# Fitting a Nanobody to an Hpt Domain

A tyrosine, offering both an aromatic ring and a hydroxyl group, marked the binding site on an Hpt domain-containing protein from a Chitinophagaceae bacterium. The binder designed against this target was a nanobody of 118 residues. All structures and binding effects described here were predicted by computation, and none should be taken as an experimental result.

Target sequence: MSEDLIDYSFLEELSGGAPQYKYDILGIFLDTMNEGLHNLANHITSDDFEAIEKQAHALKSPSGIVKVKGMHEIFQKIEHLGRERTGKEEIMQLFAEVQSTYQAAKPILEEERAKNEKLLDKEE

Starting nanobody: QVQLQESGGGLVQPGGSLRLSCIASGRTSSIFHMGWFRQVPGKERTFVSGILYAGDKIYYVNSVKGRFTISRDRAKNTVYLQMNSLKPEDTAVYYCAAATDDESKLYWGQGTQVTVSS

The two are predicted to dock like this:
Amino acid sequence: MSEDLIDYSFLEELSGGAPQYKYDILGIFLDTMNEGLHNLANHITSDDFEAIEKQAHALKSPSGIVKVKGMHEIFQKIEHLGRERTGKEEIMQLFAEVQSTYQAAKPILEEERAKNEKLLDKEE
Amino acid sequence: QVQLQESGGGLVQPGGSLRLSCIASGRTSSIFHMGWFRQVPGKERTFVSGILYAGDKIYYVNSVKGRFTISRDRAKNTVYLQMNSLKPEDTAVYYCAAATDDESKLYWGQGTQVTVSS
Repeated sequence: MSEDLIDYSFLEELSGGAPQYKYDILGIFLDTMNEGLHNLANHITSDDFEAIEKQAHALKSPSGIVKVKGMHEIFQKIEHLGRERTGKEEIMQLFAEVQSTYQAAKPILEEERAKNEKLLDKEE
Repeated sequence: QVQLQESGGGLVQPGGSLRLSCIASGRTSSIFHMGWFRQVPGKERTFVSGILYAGDKIYYVNSVKGRFTISRDRAKNTVYLQMNSLKPEDTAVYYCAAATDDESKLYWGQGTQVTVSS
């Protein structure tokens, strides 16, 4: 697995290295992506551009903390197109790309989260 | 850009209390995290407490749990750190930090000195 897919440097800076904080941020990221990508797909299918914009906006925040290559930028583009109420074909292509990227990153992030859970179990 | 202004530091006896404040200004609508770090001279800055705005999740380093309380006033873009039962080992410069959803960096305040001395 390429280390270039996920950049943990900001997560480390933000959390000060605290395992509880990292465990929770990674959990929030995973939960938000799992639910949010499902919801975004539904909004795209129903041509609900306002909902597309709002869901893509909500997905940007965790993507800024847990830096999976390209995801934050893709959500930003989808948000912009949703705001302009245009570009469904481009939105579908961007969504397919971000979903593929997330599926590759997901097991790596789950392993990283498990490492931090282990550190909590060994805390003095 | 985001600017952070801390206040509330000072000199206090062991067992005393202080309340730190941090007001955010500038592009505050993109903030998704605010928190407190502290630094003893010659050592690295270390995490004290933080709030993730998603779900208002709150975190503390173990050494301050039960003594410090972080809170925020969303309308005023302000975060607070209520510090009770202060100990000499809490002596440090306390820094407010914020993160925004469009940049992967922390914004820092100027720091406020907290000194706990008998």

Residues are numbered sequentially along each chain, without an antibody numbering scheme. The tyrosine was target Y21, and the largely helical site around it included the hydrophobic F10, L14, I25 and I65. At the start, the binder reached Y21 with H33 in its CDR1 loop, F47 in its framework, and L52 and Y59 in CDR2. Binder F32 lay against target I65, while S104 and L106 in CDR3 covered target F10, E13 and L14. Each trial altered the current lead, meaning the best design up to that point, and was judged against it.

## The tyrosine contact and the CDR3 loop

With H to S at position 33 of CDR1, predicted binding improved greatly in trial 1. The histidine had rested against target L14 and Y21 and formed a hydrogen bond to Y21. Serine gave up the packing but kept the bond, which suggests that the imidazole ring had crowded a space better suited to a smaller polar group. This design became the current lead.

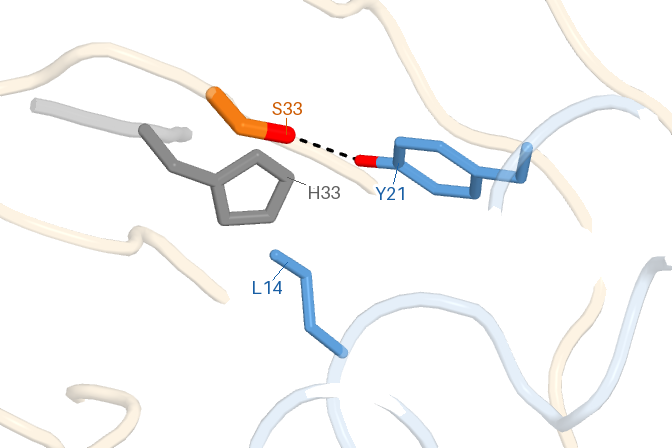
H to S at binder position 33, with the old side chain in gray, the new one in orange, and target residues L14 and Y21 in blue. Only one of the repeated predictions is pictured each time, with dashes for its possible hydrogen bonds; the text goes by what most predictions agree on, which may be fewer bonds.

Under T to D at position 100 of CDR3, in trial 2, the computed affinity moved upward. The threonine had made no lasting contact, and the aspartate only grazed target F10. Elsewhere, binder F32 gained contact with F10, binder L52 lay against target I25, and binder D101 formed a hydrogen bond to target S61. The benefit was therefore probably indirect, perhaps through the set of the loop. D100 was carried forward.

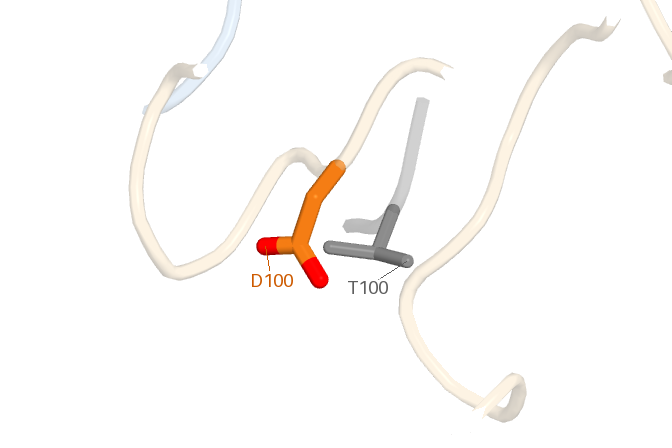
T to D at binder position 100, with no target residue near enough to be drawn.

In trial 3, K to R at position 105 of CDR3 left predicted binding essentially where it was. Both side chains are long and positively charged, and each merely brushed target F10. The current lead kept its lysine.

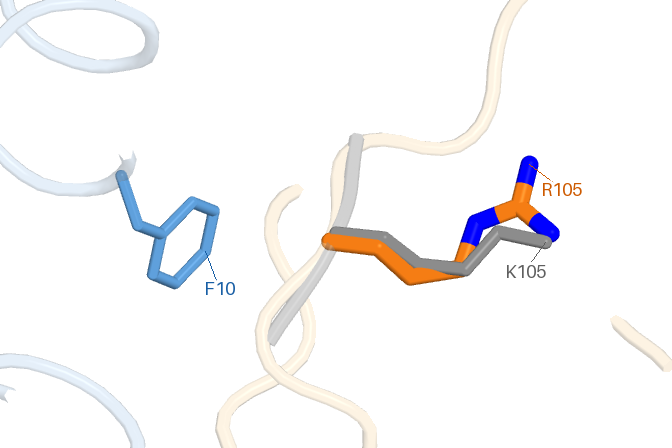
K to R at binder position 105, beside target F10.

Trial 4 combined S to N at position 33 with D to A at position 101, and there was reason to expect binding neither stronger nor weaker. Asparagine kept the hydrogen bond to target Y21, packed against that residue and bonded to the backbone of target L14. Alanine remained against target S61 and I65 but could not make the aspartate's hydrogen bond to S61. The substitutions may each have been harmless or may have offset one another, and neither was kept.

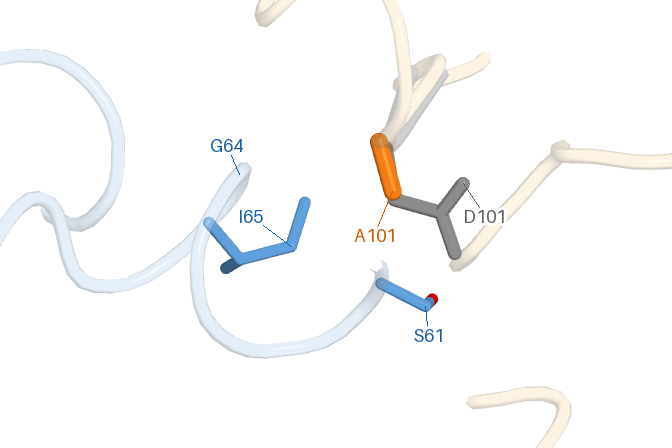
D to A at binder position 101, with target S61, G64 and I65.

## The surface around target F10 and L14

With F to W at position 32 of CDR1 and I to M at position 51 of CDR2, modelled binding weakened sharply in trial 5. The phenylalanine had touched target F10, L14 and I65, whereas tryptophan reached only L14 and I65. In CDR3, D101 lost its hold on target S61 through hydrogen bonding and its packing on I65, and S104 left F10. Position 51 only skimmed target Y21 with either residue. The bulky indole may have displaced CDR3, although a contribution from the methionine could not be excluded. The pair was discarded.

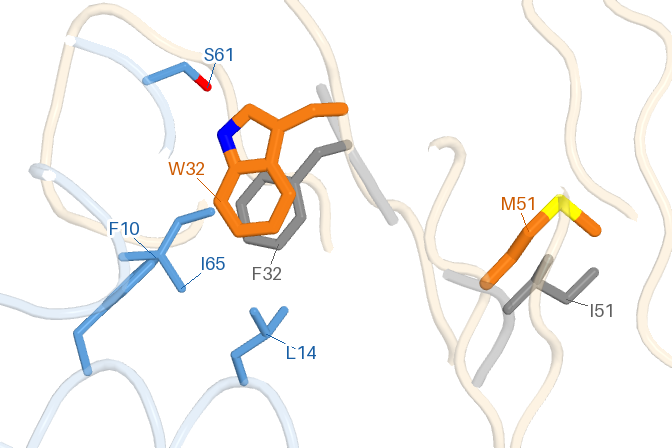
F to W at binder position 32 and I to M at position 51, with target F10, L14, S61 and I65.

Under L to R at position 106 of CDR3, in trial 6, the predicted affinity fell a long way. Leucine had covered target F10, E13 and L14. Arginine stayed against E13 and formed a hydrogen bond to its backbone, but abandoned F10 and L14, while binder S104 lost contact with target F10 and K67. A positive charge beside a glutamate apparently could not replace a nonpolar side chain on a hydrophobic patch. L106 was retained.

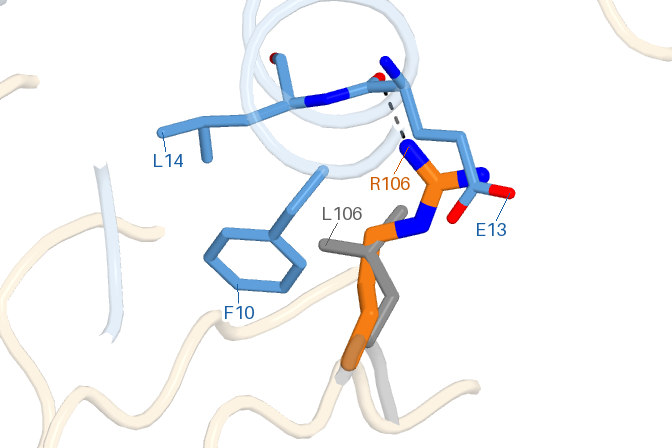
L to R at binder position 106, with target F10, E13 and L14.

In trial 7, S to A at position 104 of CDR3 pushed computed binding steeply downward. The serine had packed against target F10 and K67 and formed hydrogen bonds to K67 and the backbone of target G64. Alanine, which lacks the hydroxyl, simply rested on G64. A new salt bridge between binder K57 and target D24 did not make up the difference. The hydroxyl thus appeared to anchor this part of the loop, and S104 stayed.

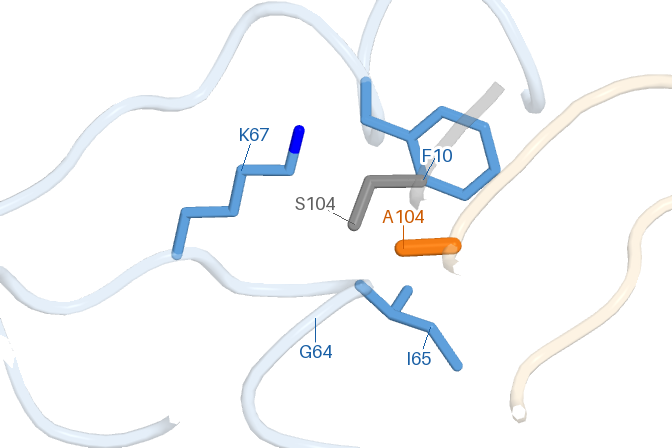
S to A at binder position 104, with target F10, G64, I65 and K67.

Trial 8 placed F to M at position 32, and there was reason to expect much weaker binding. Methionine kept contact with target L14 and I65 but not F10, and binder S104 lost its hydrogen bond to target K67. Hydrophobicity alone seemed insufficient here, as a flexible chain may not support its neighbors the way a flat, rigid ring does. The current lead was unchanged.

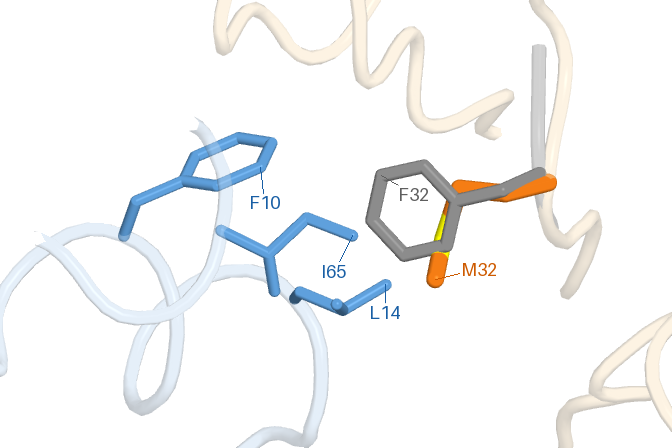
F to M at binder position 32, with target F10, L14 and I65.

## The surface around target I25 and I65

With L to V at position 52 of CDR2, predicted binding held steady in trial 9. The shorter valine kept contact with target Y21 but no longer reached target I25. Binder F32 shifted from target F10 and L14 to I25, and binder A99 settled against L14, so repacking may have compensated. It also followed that F32 could leave F10 without a clear penalty, making that lost contact an incomplete explanation for trials 5 and 8. Valine was not adopted.

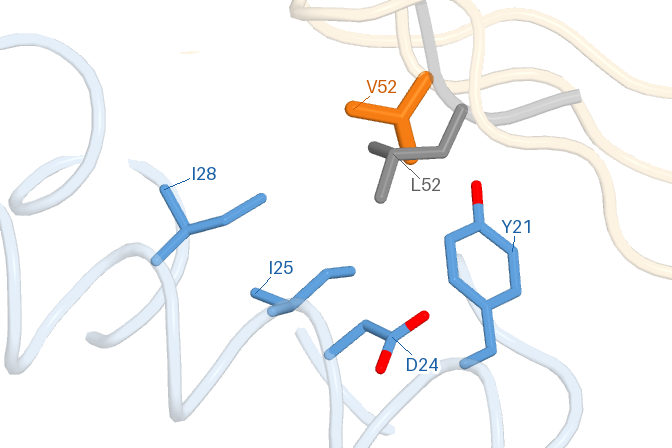
L to V at binder position 52, with target Y21, D24, I25 and I28.

Under D to S at position 101 together with K to R at position 105, the modelled affinity rose in trial 10. Serine still packed against target S61 and I65, and a hydrogen bond from its backbone to target H72 replaced the aspartate's bond to S61. R105 only grazed target F10. Binder F32 again moved from F10 and L14 to I25, A99 met L14, and L52 reached target I28. Since R105 alone had made no clear difference, serine was the likelier cause, perhaps because a neutral polar group sits more easily than a carboxylate beside I65. Both substitutions entered the current lead.

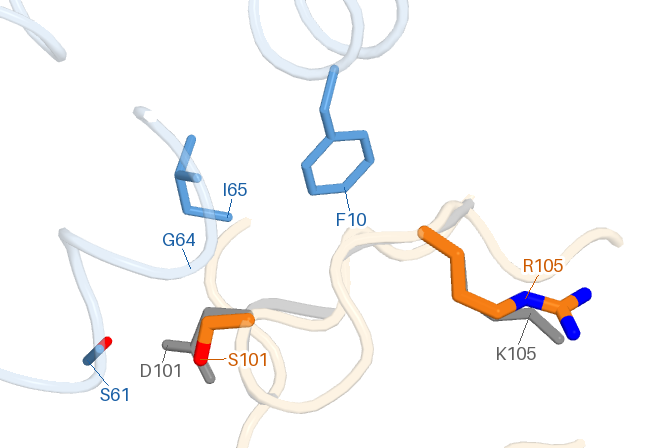
D to S at binder position 101 and K to R at position 105, with target F10, S61, G64 and I65.

In trial 11, F to Y at position 32 with G to N at position 55 of CDR2 pushed predicted binding in neither direction. Tyrosine lay against target I25 and I65 as phenylalanine had. Asparagine brushed target I28, where glycine had made no stable contact. Binder L52 withdrew from I28, and binder S101 traded its bond to target H72 for one to S61. These exchanges seemed to balance, and the pair was set aside.

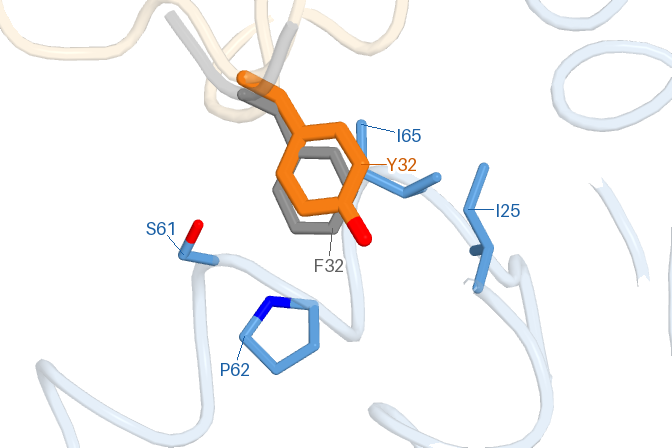
F to Y at binder position 32, with target I25, S61, P62 and I65.

Trial 12 paired F to Y at position 32 with M to I at position 34 of CDR1, and binding was expected to be about the same. The ring again covered target I25 and I65. Methionine had made only glancing contact with target Y21, and isoleucine made no steady contact, so little was apparently at stake at position 34. Neither substitution was carried forward.

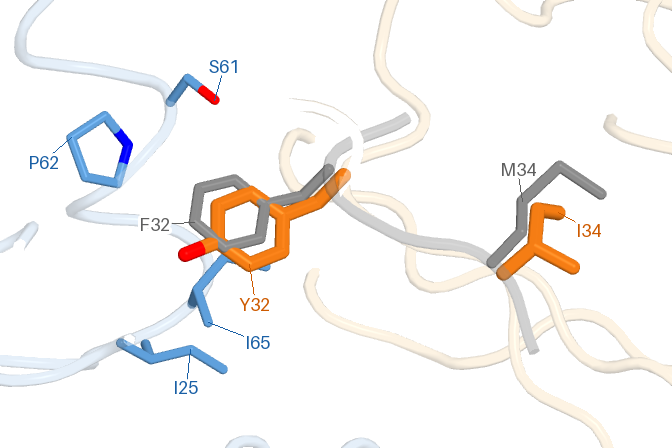
F to Y at binder position 32 and M to I at position 34, with target I25, S61, P62 and I65.

With F to S at position 32, computed binding weakened in trial 13. Serine lost target I25 and scarcely reached I65. Binder L52 left target I28 and binder S101 switched from target H72 to S61, but those shifts had also occurred without cost in trial 11. The missing ring was therefore the more plausible cause, and F32 remained.

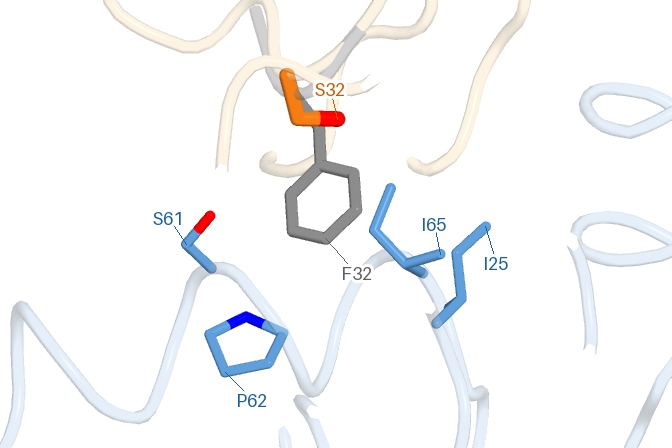
F to S at binder position 32, with target I25, S61, P62 and I65.

Under F to Y at position 32 alone, in trial 14, the predicted affinity did not move appreciably. Packing on target I25 and I65 persisted, while binder L52 and S101 shifted just as they had with serine. This comparison supported the inference that the six-membered ring mattered and that an added hydroxyl was merely tolerated. The current lead kept phenylalanine.

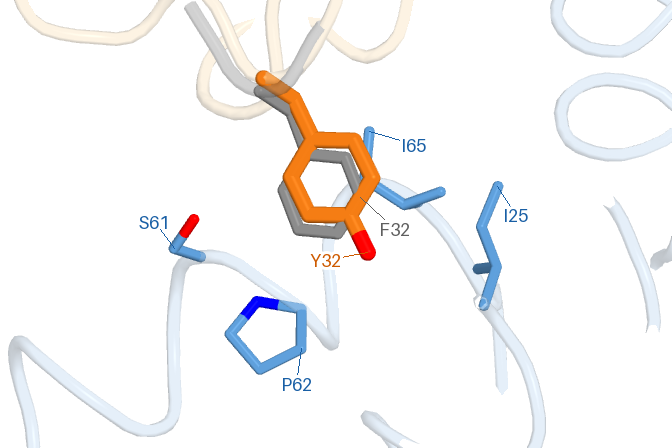
F to Y at binder position 32 as a single substitution, with target I25, S61, P62 and I65.

## The outer positions of CDR1 and CDR2

In trial 15, S to D at position 29 of CDR1 left modelled binding much as before. Neither residue made a persistent contact with the target, so the added negative charge presumably had nothing to act on. It was not kept.

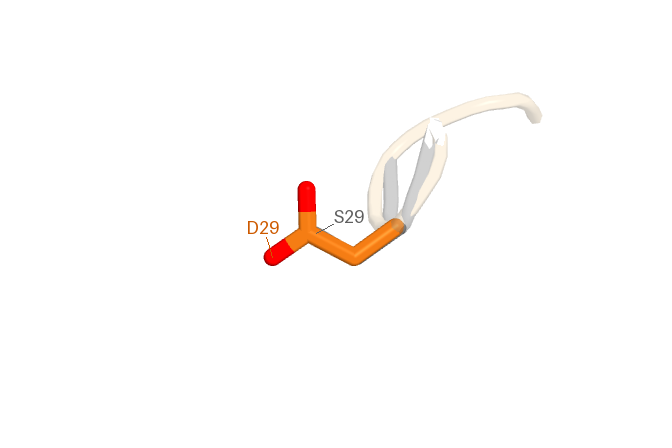
S to D at binder position 29, with no target residue close enough to appear.

Trial 16 joined F to Y at position 32 with A to V at position 54 of CDR2, and there was reason to expect little change in binding. Tyrosine preserved the packing on target I25 and I65. Valine packed against target I28, which alanine had only skimmed, and binder F47 gained contact with target A18. The added hydrophobic contact brought no evident advantage, and the current lead stood.

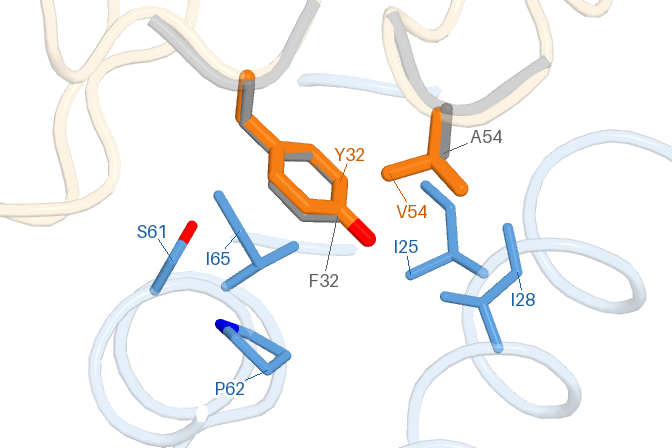
F to Y at binder position 32 and A to V at position 54, with target I25, I28, S61, P62 and I65.

## What the target asked of a binder

The best design overall came from trial 10 and carried H to S at position 33, T to D at position 100, D to S at position 101 and K to R at position 105. It was predicted to bind far better than the starting nanobody, and its interface was modelled with confidence.

Final nanobody: QVQLQESGGGLVQPGGSLRLSCIASGRTSSIFSMGWFRQVPGKERTFVSGILYAGDKIYYVNSVKGRFTISRDRAKNTVYLQMNSLKPEDTAVYYCAAADSDESRLYWGQGTQVTVSS

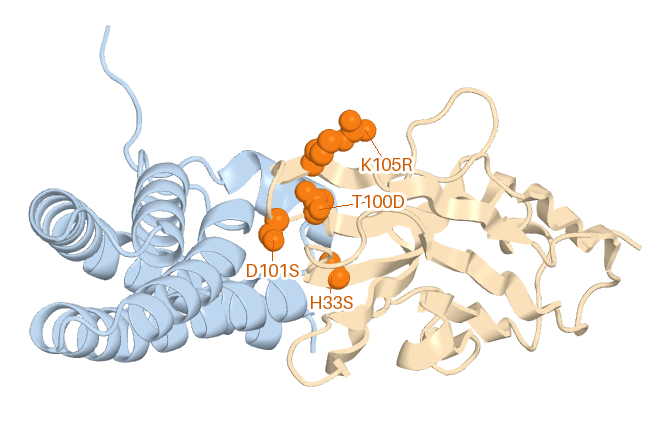
The whole final complex, with the target in pale blue, the binder in pale orange, and side chains that differ from the start as orange spheres.

The predictions favored a six-membered aromatic ring at binder position 32 against target I25 and I65, leucine at 106 over target F10 and L14, and serine at 104 for hydrogen bonding to target G64 and K67. They preferred a small polar residue at 33 for bonding to target Y21, aspartate at 100, and probably serine at 101. Leucine or valine served at 52. Binder F47 and Y59 completed the surface around Y21, with Y59 bonding to target D24, but neither was varied.

The predictions disfavored histidine at binder position 33, methionine, serine and probably tryptophan at 32, alanine at 104, and arginine at 106. Substitutions at the outlying positions 29, 34, 54 and 55 offered no clear gain. Overall, they favored well-fitted nonpolar side chains on the target's hydrophobic patches, with small hydrogen-bonding residues beside them.